The starting design was a helical minibinder of 94 residues, which lay with its first and third helices against a CDGSH-type iron-binding zinc finger domain-containing protein from Nocardioides. Every structure and binding outcome described here was predicted by computer, and none was measured.

The target sequence, possibly just one domain of that protein, was: MSTPRPAGGRGEPAGAPSAEETGHPDVILCPGGPMLLRGDHVVTDEDGRRHRTTRPVSAVCRCGKSAIKPWCDGTHKVLPPQARP

The binder began as: NLQNKFIELIMNLAIVGYKLDQVEQKQQQGQHQQQQEIDKLEASIKNYKKEFKKLKKKSGKYKYYARIIQEMITYNLKIVKKLKKQLKKIKKNQ

A model of the two together, with the target as the first chain:
């Protein structure tokens, strides 16, 4: 693959689905809140313990204050804004 | 803004999902008096579903978020149904 091919040669289909329509991001960072993981993952916490996701979307703590780490329990919502991730 | 409303629904549904898992874990450990919590969580899911229906009409470029929310609602309600069956079975054996 040393040279780009003409667009007409490959033909970009009209109305090609966006990434939103053909795939889902696996990771979404919520501002001031958790990281959302879509799909089947293993999360290794700061103690090295492994936690497997059990649902289509999981919320991982980023504030460091959840009582159920590595998962979000909503604690970030009661933190002052400057202490949120 | 619209994006934040979709994200907030996702976060709220994820928290409900965790709480449903806690109820399920307690039932599997033989702690079965959780009917009140199951009903409370189901009511929360139904309220988020109403909020989602309003937002879904405005999804436009946020179709991916709408699909996530629908998947989470469907899954959470499936777990509610499962927990209700399990609790009914436990009470029947008492």

On helix 1, binder I7 rested on target C30, I10 on target L36, M11 on target C30, P34 and H76, and Y18 on target I68. Binder N12 hydrogen-bonded to target K77, and the backbone of binder G17 to target R55, while binder D21 made a hydrogen bond to target T54 and a salt bridge to R55. On helix 3, binder Y64 and R67 lay by target H24, E71 paired with target R38, M72 covered target V57, and Y75 met the target loop from T54 to P56. Each step edited the working design, meaning the best one so far.

The first step was I15L+Y75W, and the modelled interface was essentially unchanged. Binder I15 had only grazed target G74 and K77, whereas leucine rested on target D73. Tryptophan at binder position 75 stayed against target R55 and P56 but lacked the tyrosine's hydrogen bond to the T54 backbone. Either both edits mattered little or they offset each other, and neither was kept.

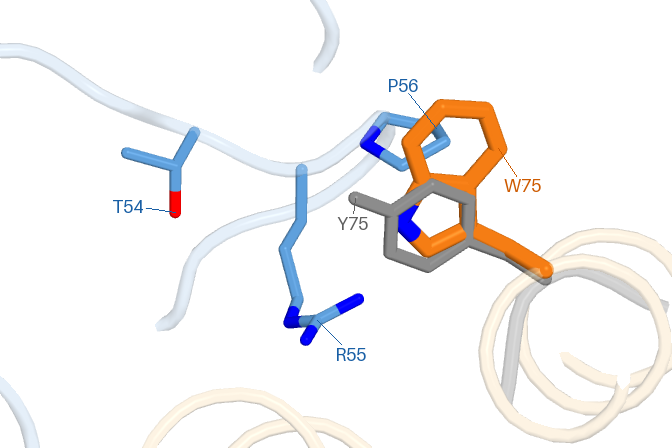
Binder Y75W beside target T54, R55 and P56, with the old side chain gray, the new one orange and target residues blue. Each close-up shows one of several predicted models, with close polar atoms joined by dashes; only those that persist from model to model count as bonds in the text.

Next came Y62F, which left the design about level by the score. This binder residue sat in a loop and made no lasting contact with the target, with or without its hydroxyl group. The starting sequence remained the working design.

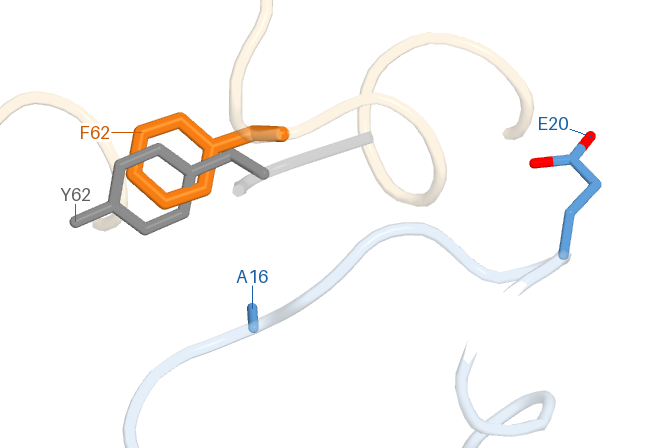
Binder Y62F, shown with target A16 and E20.

With M11E, the modelled interface improved. The methionine had lain against target C30, P34 and H76. Glutamate gave up C30, kept the other two, reached target K77 and formed a hydrogen bond to H76, while binder I7 picked up target P31. A carboxylate plausibly suited a site bordered by histidine and lysine, since it could accept a hydrogen bond while its carbon stem preserved some packing. M11E entered the working design.

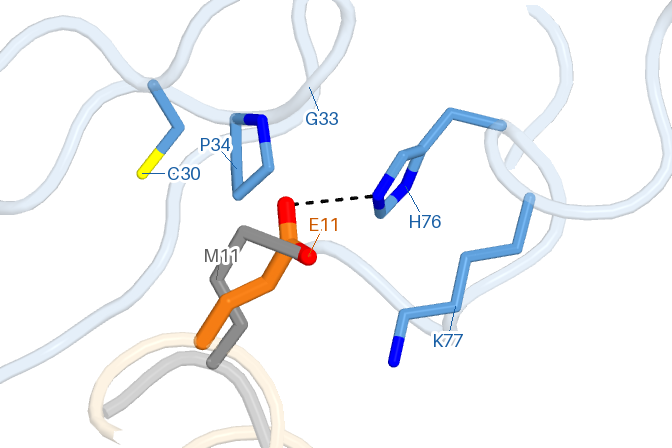
Binder M11E among target C30, G33, P34, H76 and K77.

Y75D, on helix 3, made no appreciable difference. The tyrosine had leaned on target R55 and P56, and aspartate kept P56 while forming a salt bridge with R55. Binder I79 also came onto R55, and binder D21 hydrogen-bonded to target T54. However, binder N76 lost a hydrogen bond to R55, and the recently gained contacts with target P31 and K77 disappeared. Gains and losses may have balanced, and the tyrosine stayed.

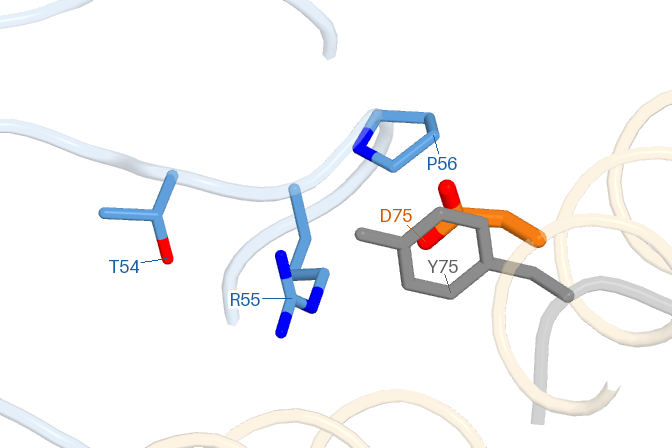
Binder Y75D next to target T54, R55 and P56.

The following step, Y18N+A43K, was superior by the score. Binder Y18 had rested on target I68, but the much smaller asparagine hydrogen-bonded to the backbone of target A59 and C72 and lay against W71. Binder Q22 took over the contact with target I68. Further along the helix, binder E11 gained target C30 and lost K77, and binder I7 left target C30 and P31.

Binder position 43, on helix 2, had no persistent target contact before or after. The asparagine was therefore the likelier cause, its short amide being well suited to pairing with exposed backbone, although the edits were not tested apart. Both were carried forward.

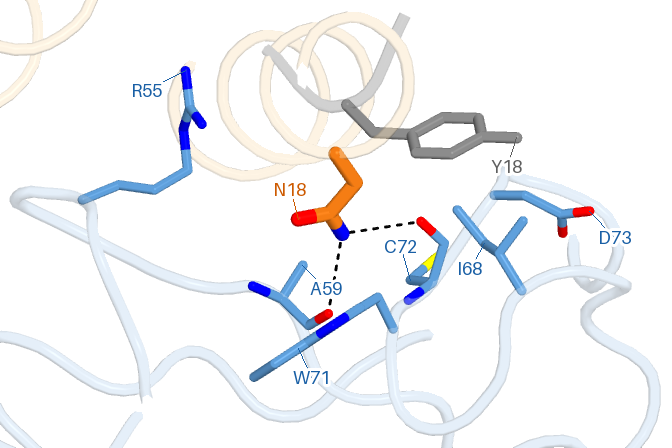
Binder Y18N with target R55, A59, I68, W71, C72 and D73.

After I15G, the modelled interface deteriorated sharply. In the working design, binder I15 by now covered target C72, D73 and G74, and glycine held none of them. The binder shifted on the target, several helix 1 contacts were rearranged, and binder N18 lost its hydrogen bond to the target A59 backbone. Removing the side chain probably took away a support that positioned the helix, and glycine also tends to destabilize helices. The isoleucine was retained.

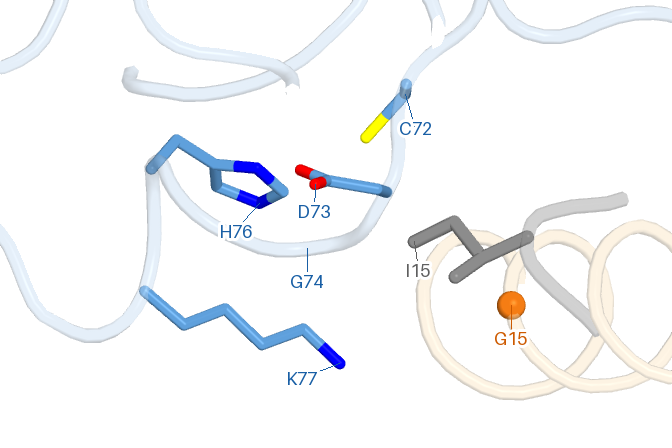
Binder I15G opposite target C72, D73, G74, H76 and K77.

Y65E proved inferior by the score and was dropped. Binder Y65, on helix 3, had only brushed target P25 and I28, and glutamate made equally faint contact with target G23 and H24. Elsewhere, binder Y75 came off target P56. These small changes did not clearly explain the result, though the ring may have helped support the binder's own fold.

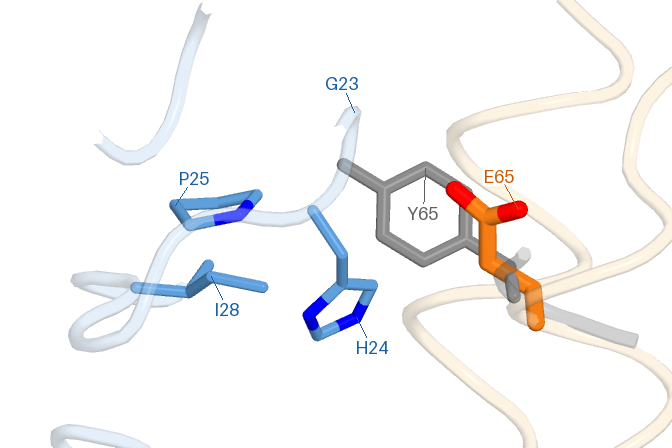
Binder Y65E near target G23, H24, P25 and I28.

The modelled interface held steady under Y64E+Y75F. Binder Y64 had touched target H24 and hydrogen-bonded to target R38, and glutamate replaced both interactions with a salt bridge to R38. Phenylalanine at binder position 75 kept target R55 and P56 but had no hydroxyl for the T54 backbone, and binder A14 gained target A59. As with tryptophan earlier, the bond to T54 seemed dispensable. The pair was not adopted.

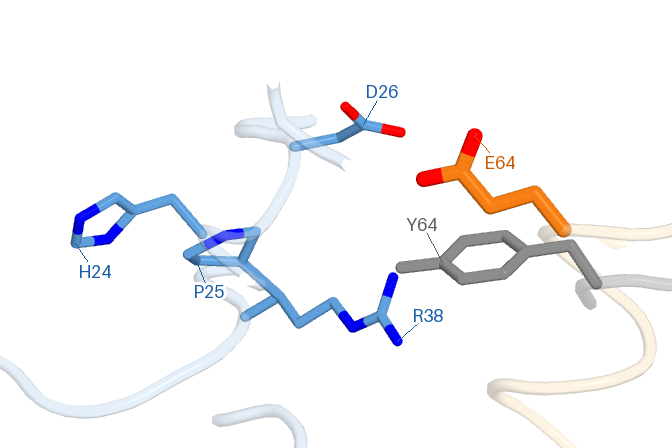
Binder Y64E alongside target H24, P25, D26 and R38.

A14F+Y64E came next, and the modelled interface deteriorated. Binder A14 had sat just within reach of target V57 and A59, whereas phenylalanine pressed on target P34, A59 and C72. The binder moved, its E11 losing target C30 and P34 and its I7 trading target I28 for C30 and P31. This time binder E64 hydrogen-bonded to target H24 and touched P25, with no bridge to R38.

Since Y64E had been tolerated in the previous pair, suspicion fell on the bulky ring at position 14, although this step did not isolate it. Both edits were discarded.

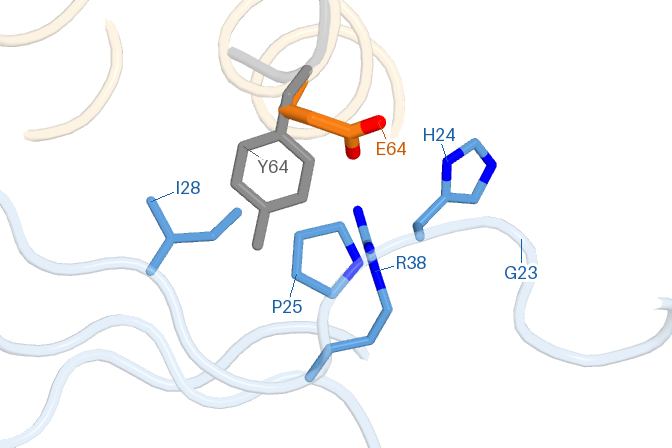
Binder Y64E with target G23, H24, P25, I28 and R38, the old binder superimposed on the new pose.

Y75D was then tried on the current working design, and the result was superior by the score. The tyrosine's hydrogen bond to the target T54 backbone went, and aspartate again formed a salt bridge with target R55 and touched P56, with binder I79 settling on R55. Binder G17 and N76 lost their hydrogen bonds to that arginine, and binder I15 lost target G74.

The local chemistry resembled that of the earlier, neutral attempt, but the binder now carried Y18N+A43K. Perhaps the altered seating of helix 1 let the charge pair count for more. The value of an edit evidently depended on its background, and Y75D was now kept.

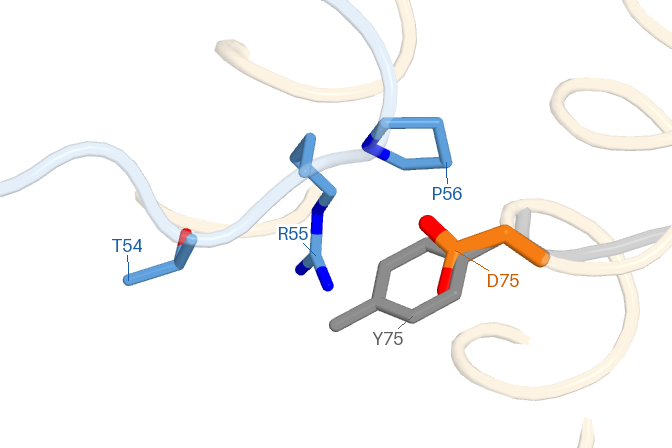
Binder Y75D and the target loop residues T54, R55 and P56.

Q22H+Y65F improved the modelled interface further. Histidine at binder position 22 lay on target I68, as glutamine had. Phenylalanine at binder position 65 settled onto target P25, which tyrosine had only skimmed, and binder K19 gained a hydrogen bond to the target D73 backbone. Aromatic rings often pack well on proline, which would also fit the poor showing of glutamate at 65, but the credit could not be divided between the edits. Both joined the working design.

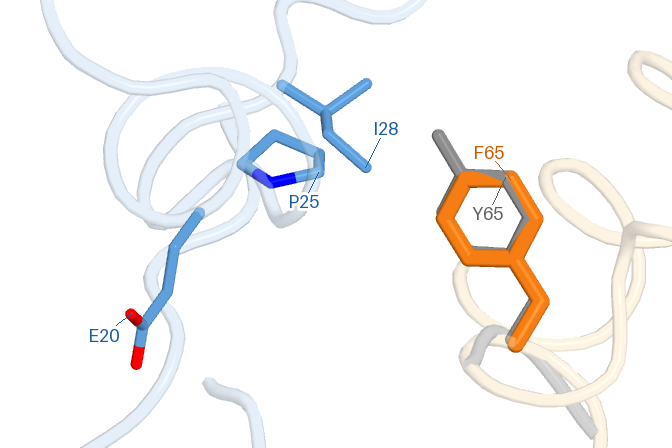
Binder Y65F beside target E20, P25 and I28.

Reversing a charge with R67E gave a comparable design by the score. Binder R67 had started out against target H24, but by this stage it had no regular partner on the target, and glutamate found none either. Binder Y64 gained a hydrogen bond to target R38 without evident benefit, so the arginine stayed.

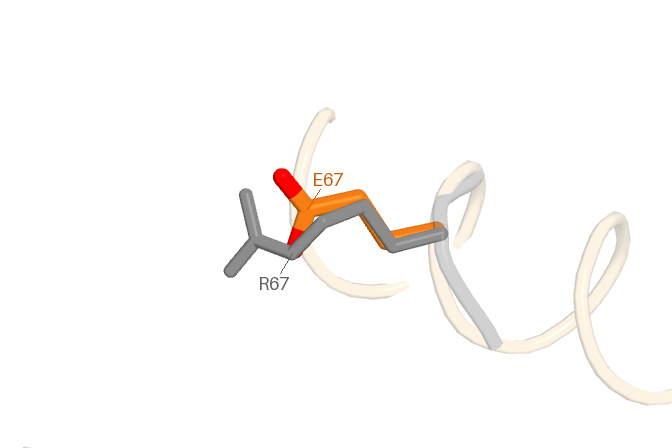
Binder R67E, with no target residue near enough to draw.

N18F was far inferior by the score. Phenylalanine still lay against target W71, but it could not reproduce the asparagine's hydrogen bonds to the backbone of target A59 and C72. The losses spread along helix 1, where binder I10 and A14 both left target V57 and binder E11 left target L36. Together with the earlier replacement of tyrosine, this suggested that the site favored a compact polar group over an aromatic ring. The working design kept N18.

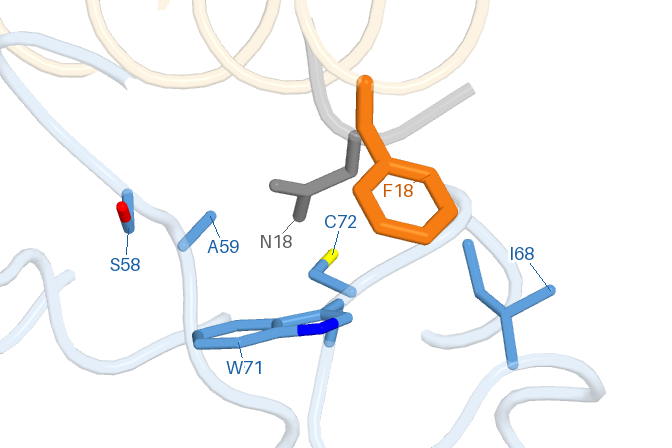
Binder N18F among target S58, A59, I68, W71 and C72.

A14M caused a large deterioration of the modelled interface and was rejected. The binder's alanine had been nestled against target V57 and A59, while methionine lay on A59 and C72 and the binder changed position. Binder I7 exchanged target I28 for C30, binder I10 lost V57, and binder E11 lost target L36. Here the edit stood alone, and it echoed the step containing A14F. There was apparently room for a methyl group at this spot, but a large side chain displaced the helix.

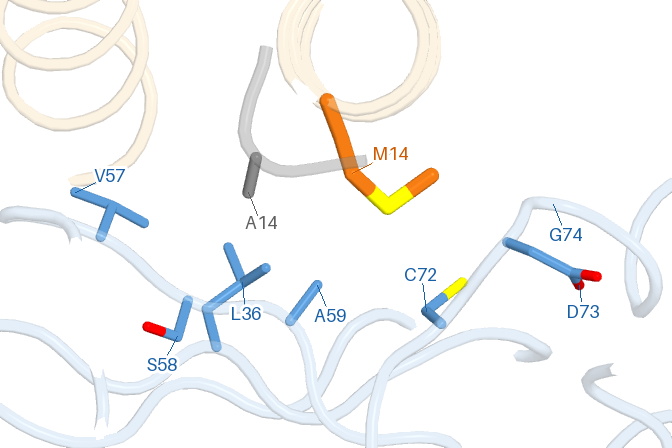
Binder A14M facing target L36, V57, S58, A59, C72, D73 and G74.

With K19L, the modelled interface stayed much as it was. Leucine preserved the lysine's packing against target D73 but lost the hydrogen bond to its backbone, which implied that this bond contributed little. The edit was not taken up.

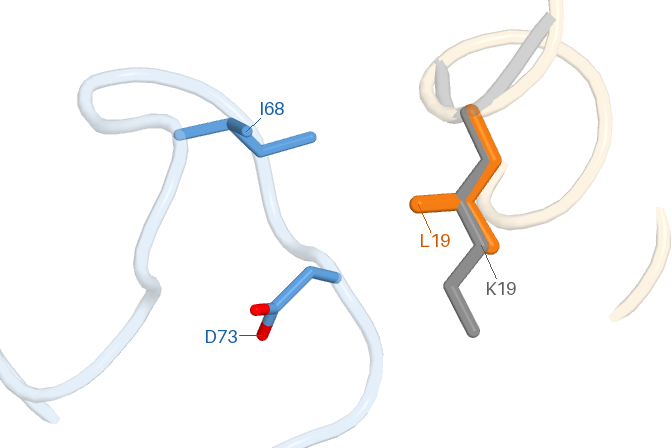
Binder K19L near target I68 and D73.

Q36K was neither superior nor inferior to any real degree. Binder position 36 lay on helix 2, and neither glutamine nor lysine engaged the target consistently, so the added charge had no obvious partner. The glutamine remained.

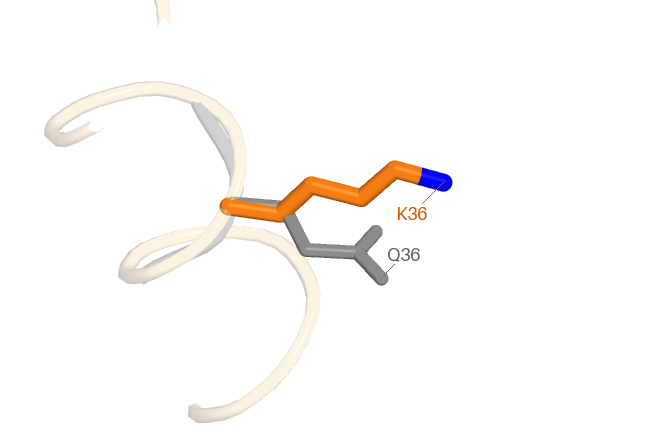
Binder Q36K, with the old binder overlaid on the new pose and no target residue close enough to show.

The step Q33G+S44Q likewise left the modelled interface about the same. Both binder positions were on helix 2, without stable target contacts before or after. Glycine was tolerated here, unlike at binder position 15, presumably because it removed no packing against the target. Neither edit was carried forward.

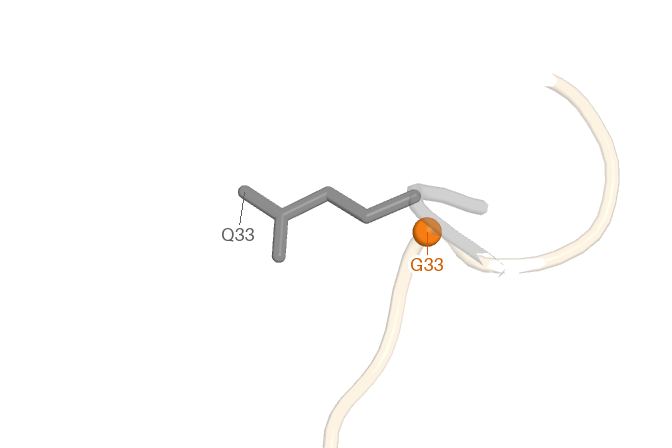
Binder Q33G, with no target residue within drawing range.

I10W+Y64F came out roughly even by the score. Binder I10 had covered target L36 and V57, and tryptophan added target I28. Phenylalanine at binder position 64 kept target H24 and added P25 and R38, while binder A14 gained target S58. However, binder E71 lost both its salt bridge to R38 and its contact with target P56. The broader packing may have been offset by those losses, and the working design stood.

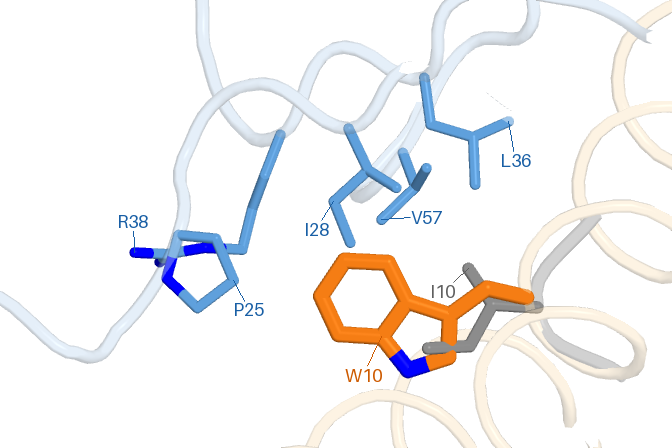
Binder I10W with target P25, I28, L36, R38 and V57.

The best design overall thus carried M11E+Y18N+Q22H+A43K+Y65F+Y75D. It was far superior to the start by the score, and its interface was predicted with confidence.

Its sequence was: NLQNKFIELIENLAIVGNKLDHVEQKQQQGQHQQQQEIDKLEKSIKNYKKEFKKLKKKSGKYKYFARIIQEMITDNLKIVKKLKKQLKKIKKNQ

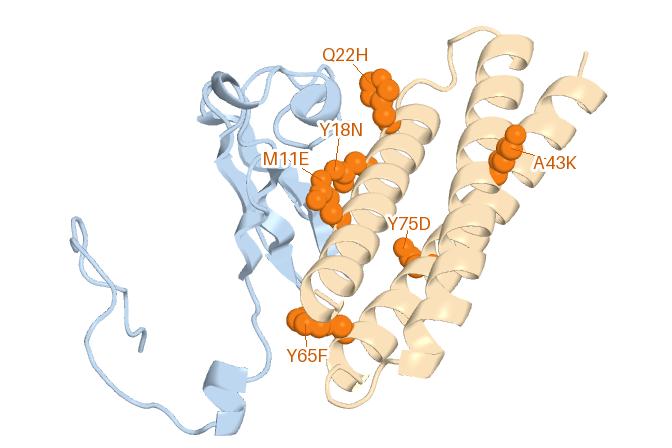
The whole final complex, with the target pale blue, the binder pale orange and side chains that differ from the start as orange spheres.

Taken together, the predictions favored a binder whose helix 1 sat close against the target's strands and the loop around target C72. On the binder, that meant glutamate at 11 to hydrogen-bond with target H76, a small alanine at 14 against target V57 and A59, an aliphatic side chain at 15 over target D73, and asparagine at 18 to reach the backbone of target A59 and C72. Hydrophobic binder residues at 7 and 10 covered target I28, L36 and V57. Binder N12 and D21 supplied polar links to target K77, T54 and R55, though neither was ever varied.

On helix 3, the predictions favored aspartate at binder position 75 opposite target R55, but only once Y18N+A43K was present. Binder F65 on target P25 and binder H22 on target I68 were favored as a pair, while the unedited binder E71 and M72 met target R38 and V57. Edits at binder positions 19, 33, 36, 44, 62 and 67 made little difference. What the predictions argued against in the binder was bulk at 14, glycine at 15, an aromatic ring in place of the amide at 18, and glutamate at 65.